# Substitutions in a minibinder against a Flavobacteriales cupin protein

The starting design was a 65-residue minibinder set against a cupin type-2 domain-containing protein from Flavobacteriales. All structures and binding effects described here were computed, and none is an experimental finding.

Target sequence: MIKSMISICTALLLSVTIQAQEYFNLNVLKNAAPDHNVNVHSLCSDSYESSYIIWVQDSVKPHYHAEHTELVYVLEGKGRFFIGDTSYLIKPGDYLRIPQGKIHSFKNNTENEVKVISIQTPEFKGKDRIWVEKQE

Starting binder sequence: NELKKLQHEAQKFLQENPEEFEKDLDDFEKFKKTFSKFYKGEATEELIKQYFEFYKENIPKLFAF

Here is the predicted structure of the unmutated complex.
Amino acid sequence: MIKSMISICTALLLSVTIQAQEYFNLNVLKNAAPDHNVNVHSLCSDSYESSYIIWVQDSVKPHYHAEHTELVYVLEGKGRFFIGDTSYLIKPGDYLRIPQGKIHSFKNNTENEVKVISIQTPEFKGKDRIWVEKQE
Amino acid sequence: NELKKLQHEAQKFLQENPEEFEKDLDDFEKFKKTFSKFYKGEATEELIKQYFEFYKENIPKLFAF
């Protein structure tokens, strides 16, 4: 009986993984780690782009991507988004394009989390992130 | 389970100072030194080793942007 239950669970996990590649309802995705400052959920990735849902409670420290353009669309929440020498008060519906090499950061100025979709072009393999030494 | 709880707390801790932990902390003594700068409270060497193993296996996924 226990052996049968394990086999069934394994098959279900494989099925879910295969079926969820091309369609997501982003509005129903919930933050599984709301006690983390940042939580990242992978959506899609291939040689042309990598897509993520990102929840932010407090802030993202200044950094840039040397070999990627990043596109950000705000789904929920508000805050101040810094790109180069300019900043923007962002809200749901706002779209930001962060050019390759451009220093950016974020500060949540509210008590509610921010939820965005982030798309990196080309494929983001997890390493093209250069942190900037702190500035007062 | 306990492993998932450890990994959840480890990720929470590590992402609070991503600029410090995304450095190449490739041995335990380097990691322990950075860990001790930021960890609040007491940590046994066993706990620090568990965080180090999680860190080594998960660096590409630990930080958002």

The binder's first helix lay along the target's loops. Its His8, Gln11, Lys12 and Gln15 gathered around target His36, with Lys12 forming a salt bridge to target Asp35. Further along, binder Pro18, Glu19 and Glu22 rested against target Trp131, and the glutamates paired with target Lys61 and Arg129, respectively. The binder's terminal Phe65 packed against target Ile54, Val56 and Val60.

Each variant was built on and compared with the parent, the best design up to that point.

## 1. Gln15Glu and Phe65Ile

Owing to Gln15Glu and Phe65Ile, the complex was predicted to weaken sharply. No reliable pose emerged. Gln15 had hydrogen-bonded to the backbone of target Asn37 and Val38, and glutamate lacks its amide donor. Isoleucine also offers less hydrophobic surface than Phe65 did, so either change could have been responsible.

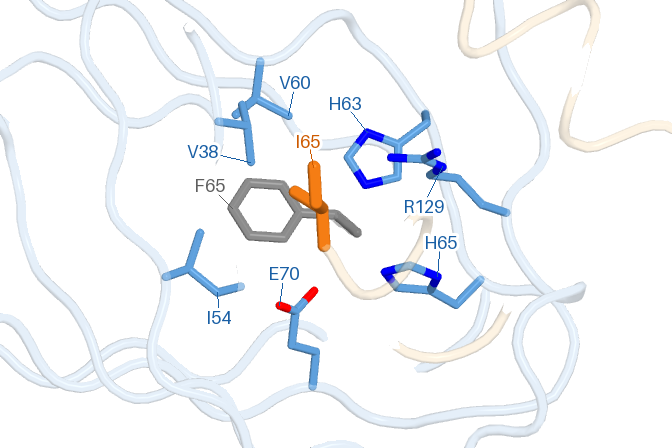
Phe65Ile near target Val38, Ile54 and Val60, with the old side chain in gray, the new one in orange and target residues in blue. Here and below, any dashes link polar atoms that lie close in one sampled model; the text goes by what most predictions agree on, which may be fewer bonds.

## 2. Pro60Asn and Phe65Asp

With Pro60Asn and Phe65Asp in the binder, predicted affinity fell steeply. The complex had no dependable placement. Pro60 had only grazed target Gly126, whereas Phe65 had sat among hydrophobic side chains. Burying a carboxylate there would be costly, although the two substitutions were not separated.

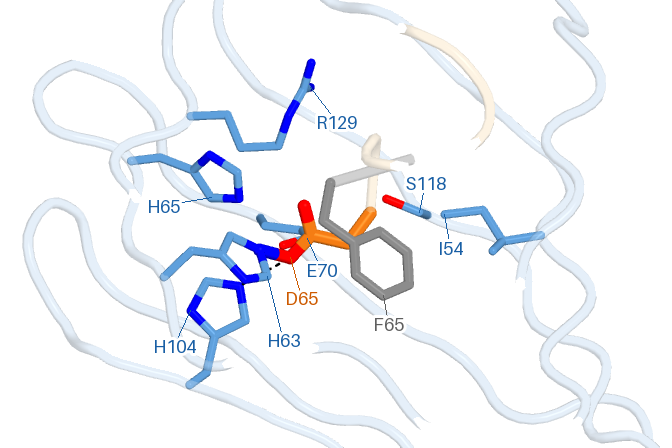
Phe65Asp with target Ile54, His63, His65 and Arg129.

## 3. Glu19Tyr

Glu19Tyr pushed predicted binding downward. Glu19 had packed against target Trp131 and formed a salt bridge with target Lys61, and the variant could not be placed with confidence. A bulky ring may have been a poor replacement for a smaller polar partner of that lysine.

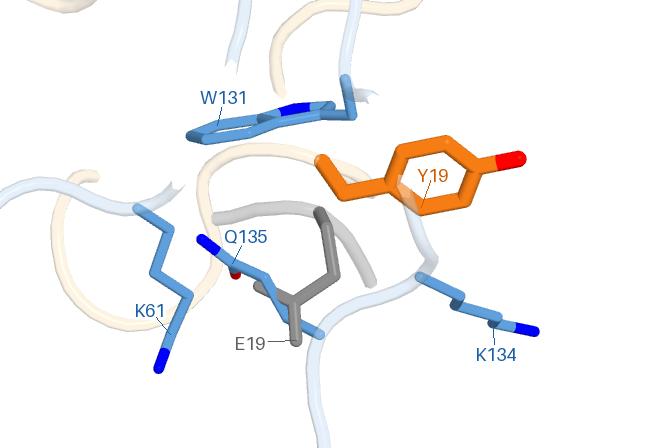
Glu19Tyr with target Lys61 and Trp131.

## 4. Glu19Gln and Glu22Lys

For Glu19Gln with Glu22Lys, computed binding went down markedly. The pose was unresolved. The substitutions removed the acidic partners of target Lys61 and Arg129, and Lys22 would have brought positive charge toward the arginine. Repulsion was a plausible cause, but its share was not isolated.

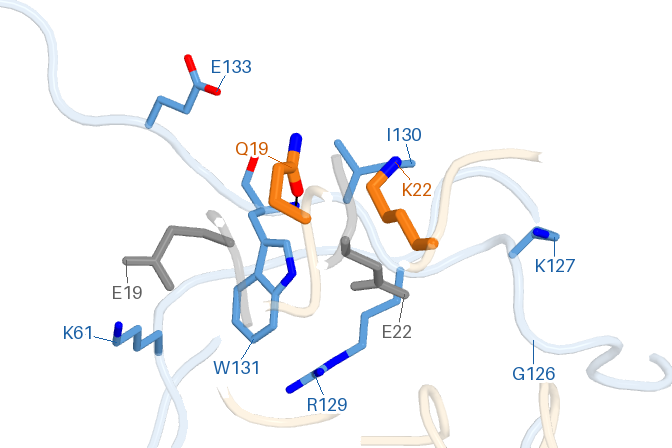
Glu22Lys and Glu19Gln with target Lys61, Lys127, Arg129 and Trp131.

## 5. Gln15Asn and Phe65Gln

Gln15Asn and Phe65Gln in the binder greatly weakened modelled binding to the target. Again, no credible pose was found. Asparagine kept the amide at position 15 but may have fallen short of the target backbone, while glutamine put a polar group where Phe65 had made hydrophobic contacts.

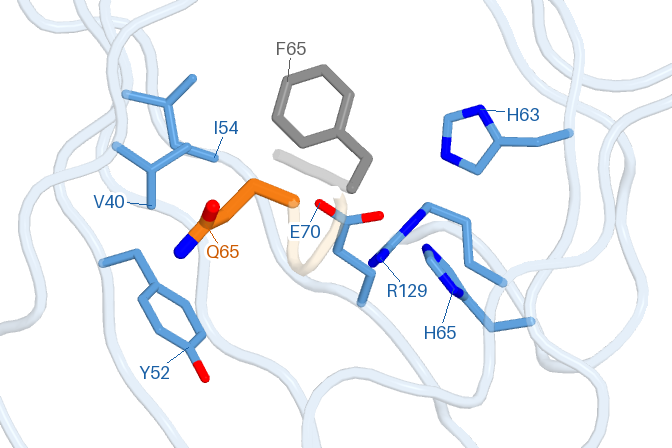
Phe65Gln, laid onto the parent's pose, with target Val40, Tyr52 and Ile54.

## 6. Phe63Trp

Owing to Phe63Trp, the complex was predicted to strengthen. Phe63 had only brushed target Arg129, but Trp63 packed against target Val38, Arg129 and Trp131 and made a backbone hydrogen bond with Arg129. Binder Phe65 also gained contact with target Val72 and Val116. The larger ring probably filled this space better and helped seat the binder's tail. This variant became the parent.

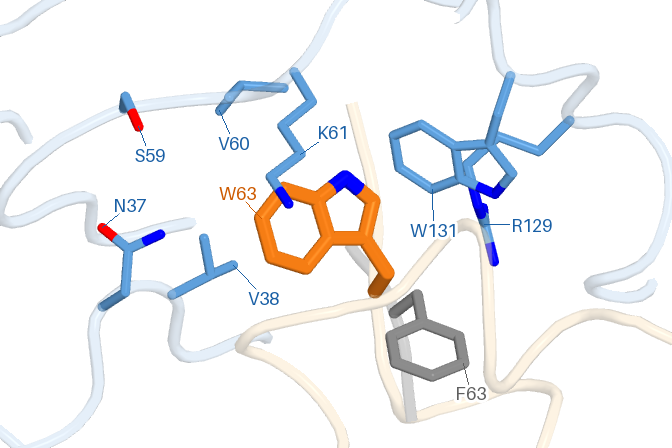
Phe63Trp with target Val38, Arg129 and Trp131.

## 7. Pro18Leu, Glu22Pro and Ala64Glu

When the binder carried Pro18Leu, Glu22Pro and Ala64Glu, its expected affinity dropped far below the parent's. The placement was uncertain. Pro18 had rested on target Lys61 and Trp131, proline could not reproduce Glu22's salt bridge to target Arg129, and Glu64 put charge where alanine had touched target Val40 and Ile54. Any of these could have contributed.

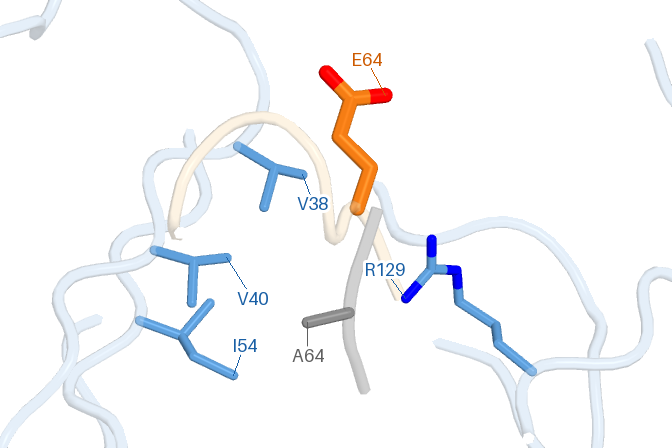
Ala64Glu with target Val38, Val40, Ile54 and Arg129.

## 8. Lys12Arg and Trp63Phe

Together, Lys12Arg and Trp63Phe drove predicted binding far downward. No trustworthy pose remained. Lys12 had packed against target His36, and arginine kept its charge while changing its shape. The return to Phe63 reversed the substitution favored in variant 6, which may explain part of the loss.

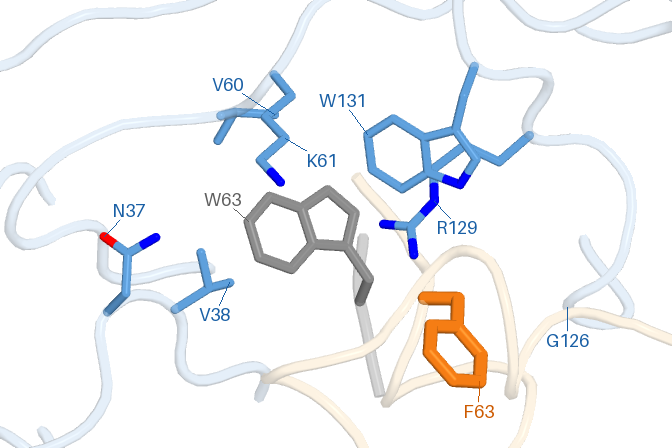
Trp63Phe with target Val38, Arg129 and Trp131.

## 9. Glu19Gln and Trp63Asp

In the case of Glu19Gln with Trp63Asp, modelled binding declined heavily. The binder found no settled position. Gln19 gave up the charge that had paired with target Lys61. Asp63, although it might have attracted target Arg129, lacked the broad surface that tryptophan had laid against target Val38 and Trp131.

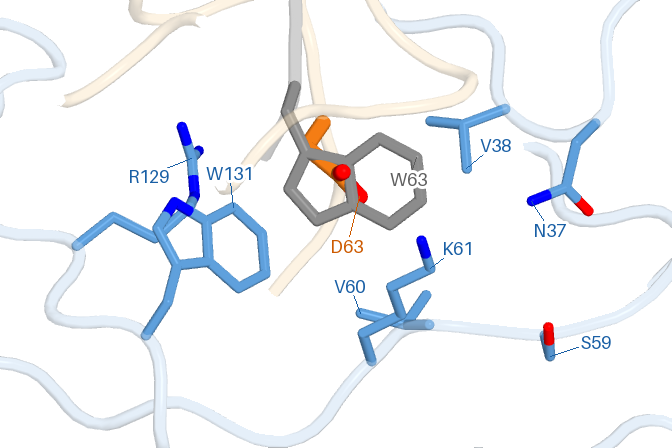
Trp63Asp with target Val38, Lys61, Arg129 and Trp131.

## 10. Lys12Arg

Lys12Arg alone severely weakened predicted binding to the target. The pose was too uncertain to interpret, and Lys12's modest contact with target His36 did not explain so large an effect from a conservative change. The loss in variant 8 therefore need not have come from position 63.

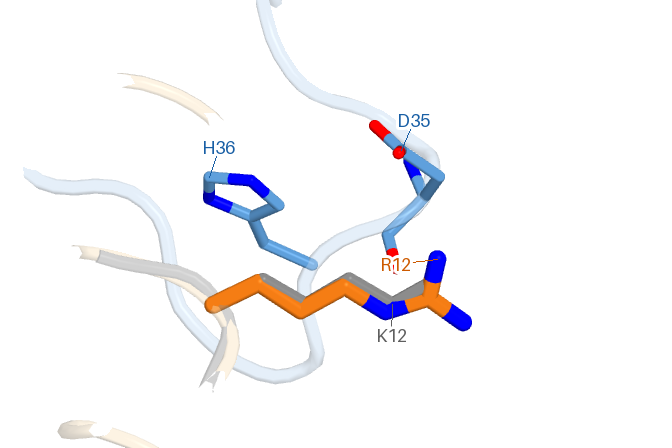
Lys12Arg with target Asp35 and His36.

## 11. Lys12Arg and Pro18Asp

Owing to Lys12Arg combined with Pro18Asp, the modelled complex strengthened. Asp18 kept the packing against target Trp131 and added salt bridges to target Lys61 and Arg129. Arg12 formed a salt bridge with target Asp35 and hydrogen-bonded to its backbone.

The pose shifted: binder Gln15 lost its hold on target residues 36 to 38, binder Gln11 gained hydrogen bonds to target His36 and Asn39, and binder Pro60 met target Phe124. Only Asp18 distinguished this design from variant 10, suggesting that it anchored a pose in which arginine could be useful. Both substitutions were carried forward.

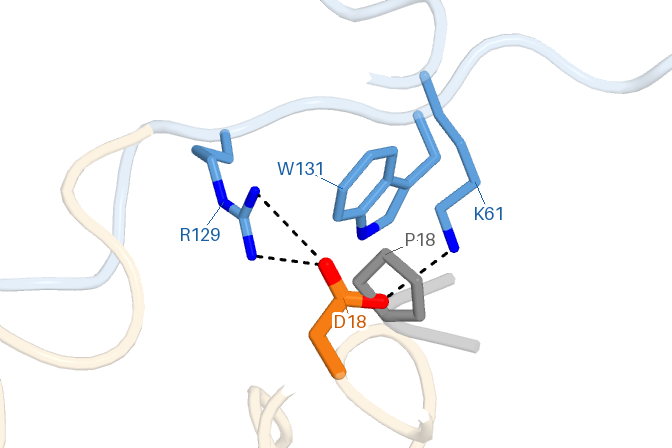
Pro18Asp with target Lys61, Arg129 and Trp131.

## 12. Glu22Asp, Thr44Ser and Trp63Phe

With Glu22Asp, Thr44Ser and Trp63Phe in the binder, predicted affinity rose. The shorter Asp22 preserved the salt bridge to target Arg129 and the hydrogen bond to target Trp131, and position 44 had no stable target contact before or after. In the shifted pose, Trp63 had lain against target Phe124 and Gly126; Phe63 instead packed on Arg129, keeping the backbone hydrogen bond to it.

Binder Asp24 also reached target Lys127, while binder Phe65 gained a backbone hydrogen bond with target His63 and left target Val40. No single substitution could be credited, and all three entered the parent.

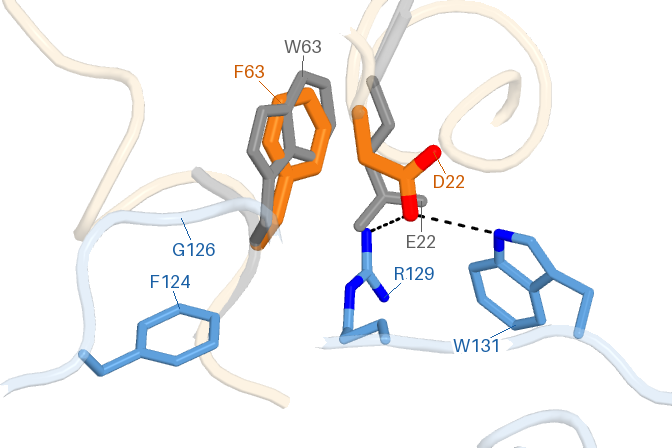
Glu22Asp and Trp63Phe with target Phe124, Gly126, Arg129 and Trp131.

## 13. Phe63Leu

Phe63Leu sent computed binding steeply downward. Leucine still touched target Arg129 and reached target Gly126, but the backbone hydrogen bond to Arg129 disappeared. So did binder Gln11's hydrogen bond to target His36 and binder Asp24's contact with target Lys127. A flat aromatic ring, which can stack against arginine, probably positioned the tail better than a branched side chain.

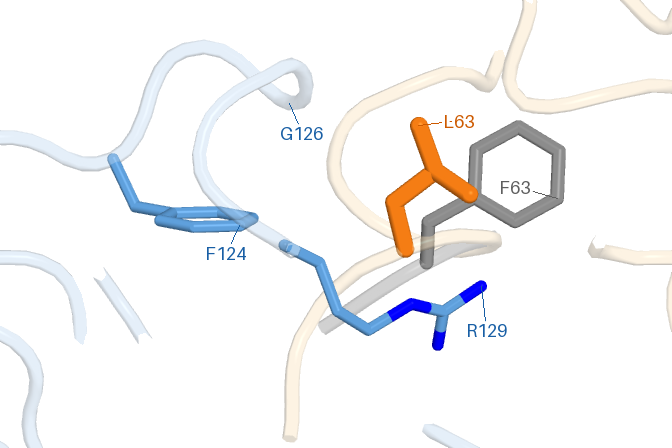
Phe63Leu with target Phe124, Gly126 and Arg129.

## 14. Glu19Pro

For Glu19Pro, predicted binding went down substantially. Proline stayed against target Trp131 but lost contact with target Lys61, and binder Asp18 lost its own salt bridge to that lysine. Binder Phe65 regained target Val40, evidently without compensating. Proline offers no polar side-chain group and may also have distorted the helix.

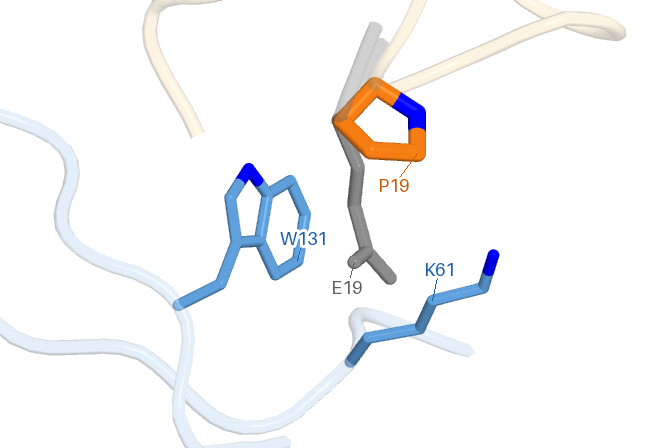
Glu19Pro with target Lys61 and Trp131.

## 15. Gln11Phe

Gln11Phe in the binder strongly weakened modelled binding to the target. The ring packed against target His36 and Val40 but could not make glutamine's hydrogen bonds to target His36 and Asn39. Binder Ile59 gained contact with target Gly126, while binder Asp24 left target Lys127 and binder Phe63 lost its backbone bond to target Arg129. Polar pairing appeared to matter more here than added hydrophobic surface.

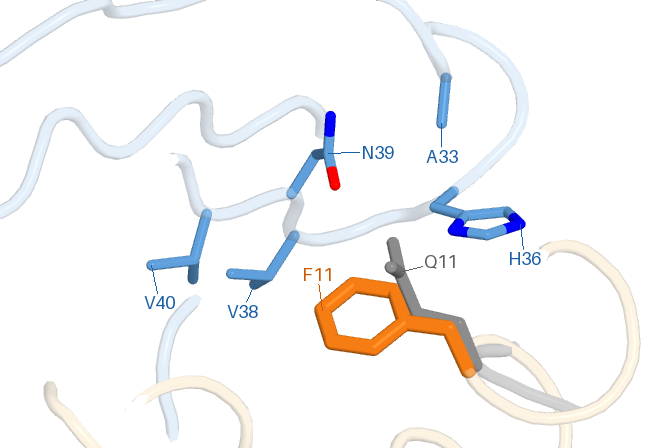
Gln11Phe with target His36, Asn39 and Val40.

## 16. Arg12Lys and Pro60Gly

Owing to Arg12Lys and Pro60Gly, the complex was expected to weaken. Lys12 still packed on target His36 but lost arginine's bonds to target Asp35. Gly60 exchanged proline's packing on target Lys125 for a backbone hydrogen bond with target Tyr52, and binder Lys61 moved from target Val40 to Tyr52. The lost pairing, a more flexible tail or both could have been the cause.

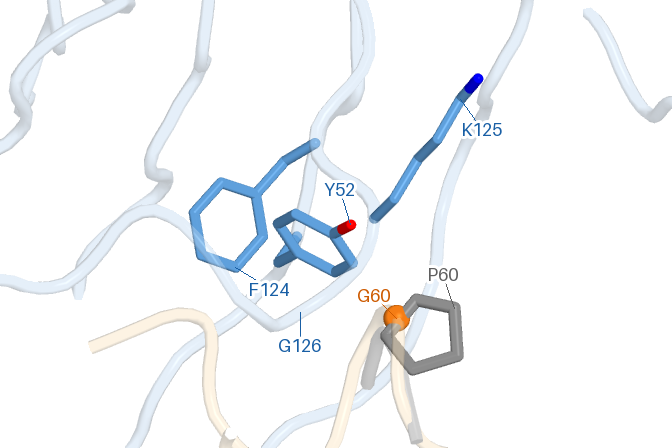
Pro60Gly with target Tyr52, Phe124, Lys125 and Gly126.

## 17. Lys4Glu and Glu19Asn

When the binder carried Lys4Glu and Glu19Asn, its predicted affinity rose. Asn19 replaced the salt bridge to target Lys61 with a hydrogen bond and stayed against target Trp131. Binder Glu16 gained a backbone hydrogen bond with the same lysine, and binder Phe65 packed on target Val40 again.

With Asp18 nearby, a neutral polar residue seemed sufficient at position 19. Position 4 made no lasting target contact, but an indirect effect of its charge reversal could not be excluded. Both substitutions were retained.

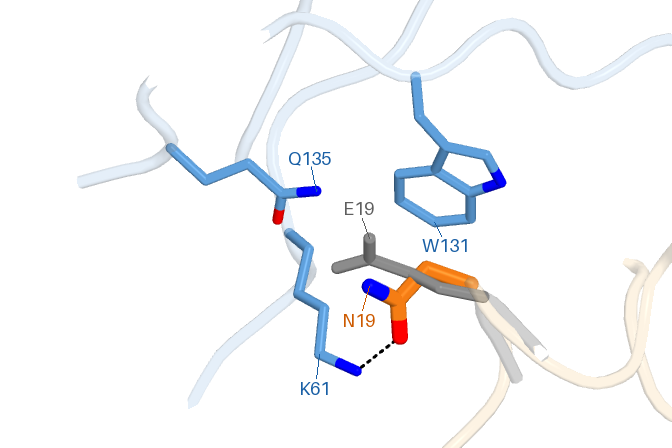
Glu19Asn with target Lys61, Trp131 and Gln135.

## The final design and what the predictions favor

Variant 17 was the best design overall, with a confidently modelled interface and far better predicted binding than the start. It carried Lys4Glu, Lys12Arg, Pro18Asp, Glu19Asn, Glu22Asp and Thr44Ser; position 63 had returned to phenylalanine.

Final binder sequence: NELEKLQHEAQRFLQENDNEFDKDLDDFEKFKKTFSKFYKGEASEELIKQYFEFYKENIPKLFAF

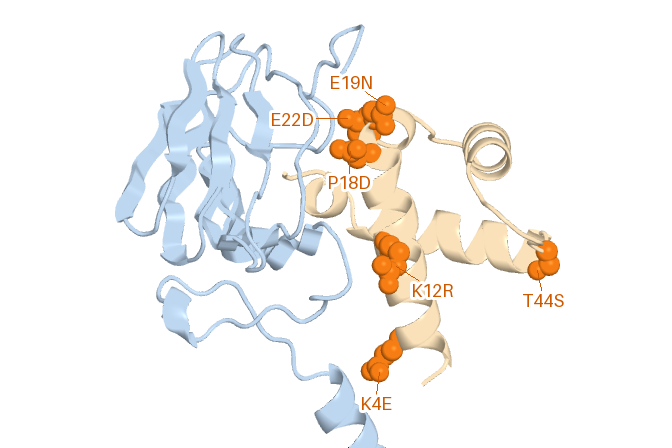
The final complex, with the target in pale blue, the binder in pale orange and side chains that differ from the start as orange spheres.

At target Asp35, His36 and Asn39, the predictions favored hydrogen-bonding side chains: binder His8 (never varied), Gln11 and Arg12, the last only alongside Asp18. At the basic patch of target Lys61, Lys127 and Arg129, they favored acids at binder positions 18, 22 and 24, with a polar partner for target Lys61 at position 19. Binder residues 18, 19 and 22 also packed against target Trp131.

In the binder's tail, they favored an aromatic ring at position 63 beside target Arg129, with the choice of phenylalanine or tryptophan apparently depending on the pose. The best design also kept Pro60 against target Phe124 and Lys125, a small Ala64, and Phe65 against target Val38, Val40, Ile54 and Val60.

The predictions argued against phenylalanine at binder position 11, tyrosine or proline at 19, and leucine at 63. On weaker evidence, from combined substitutions only, they also disfavored losing the acid at 22, replacing Pro60 or Phe65, and placing an acid at 63 or 64.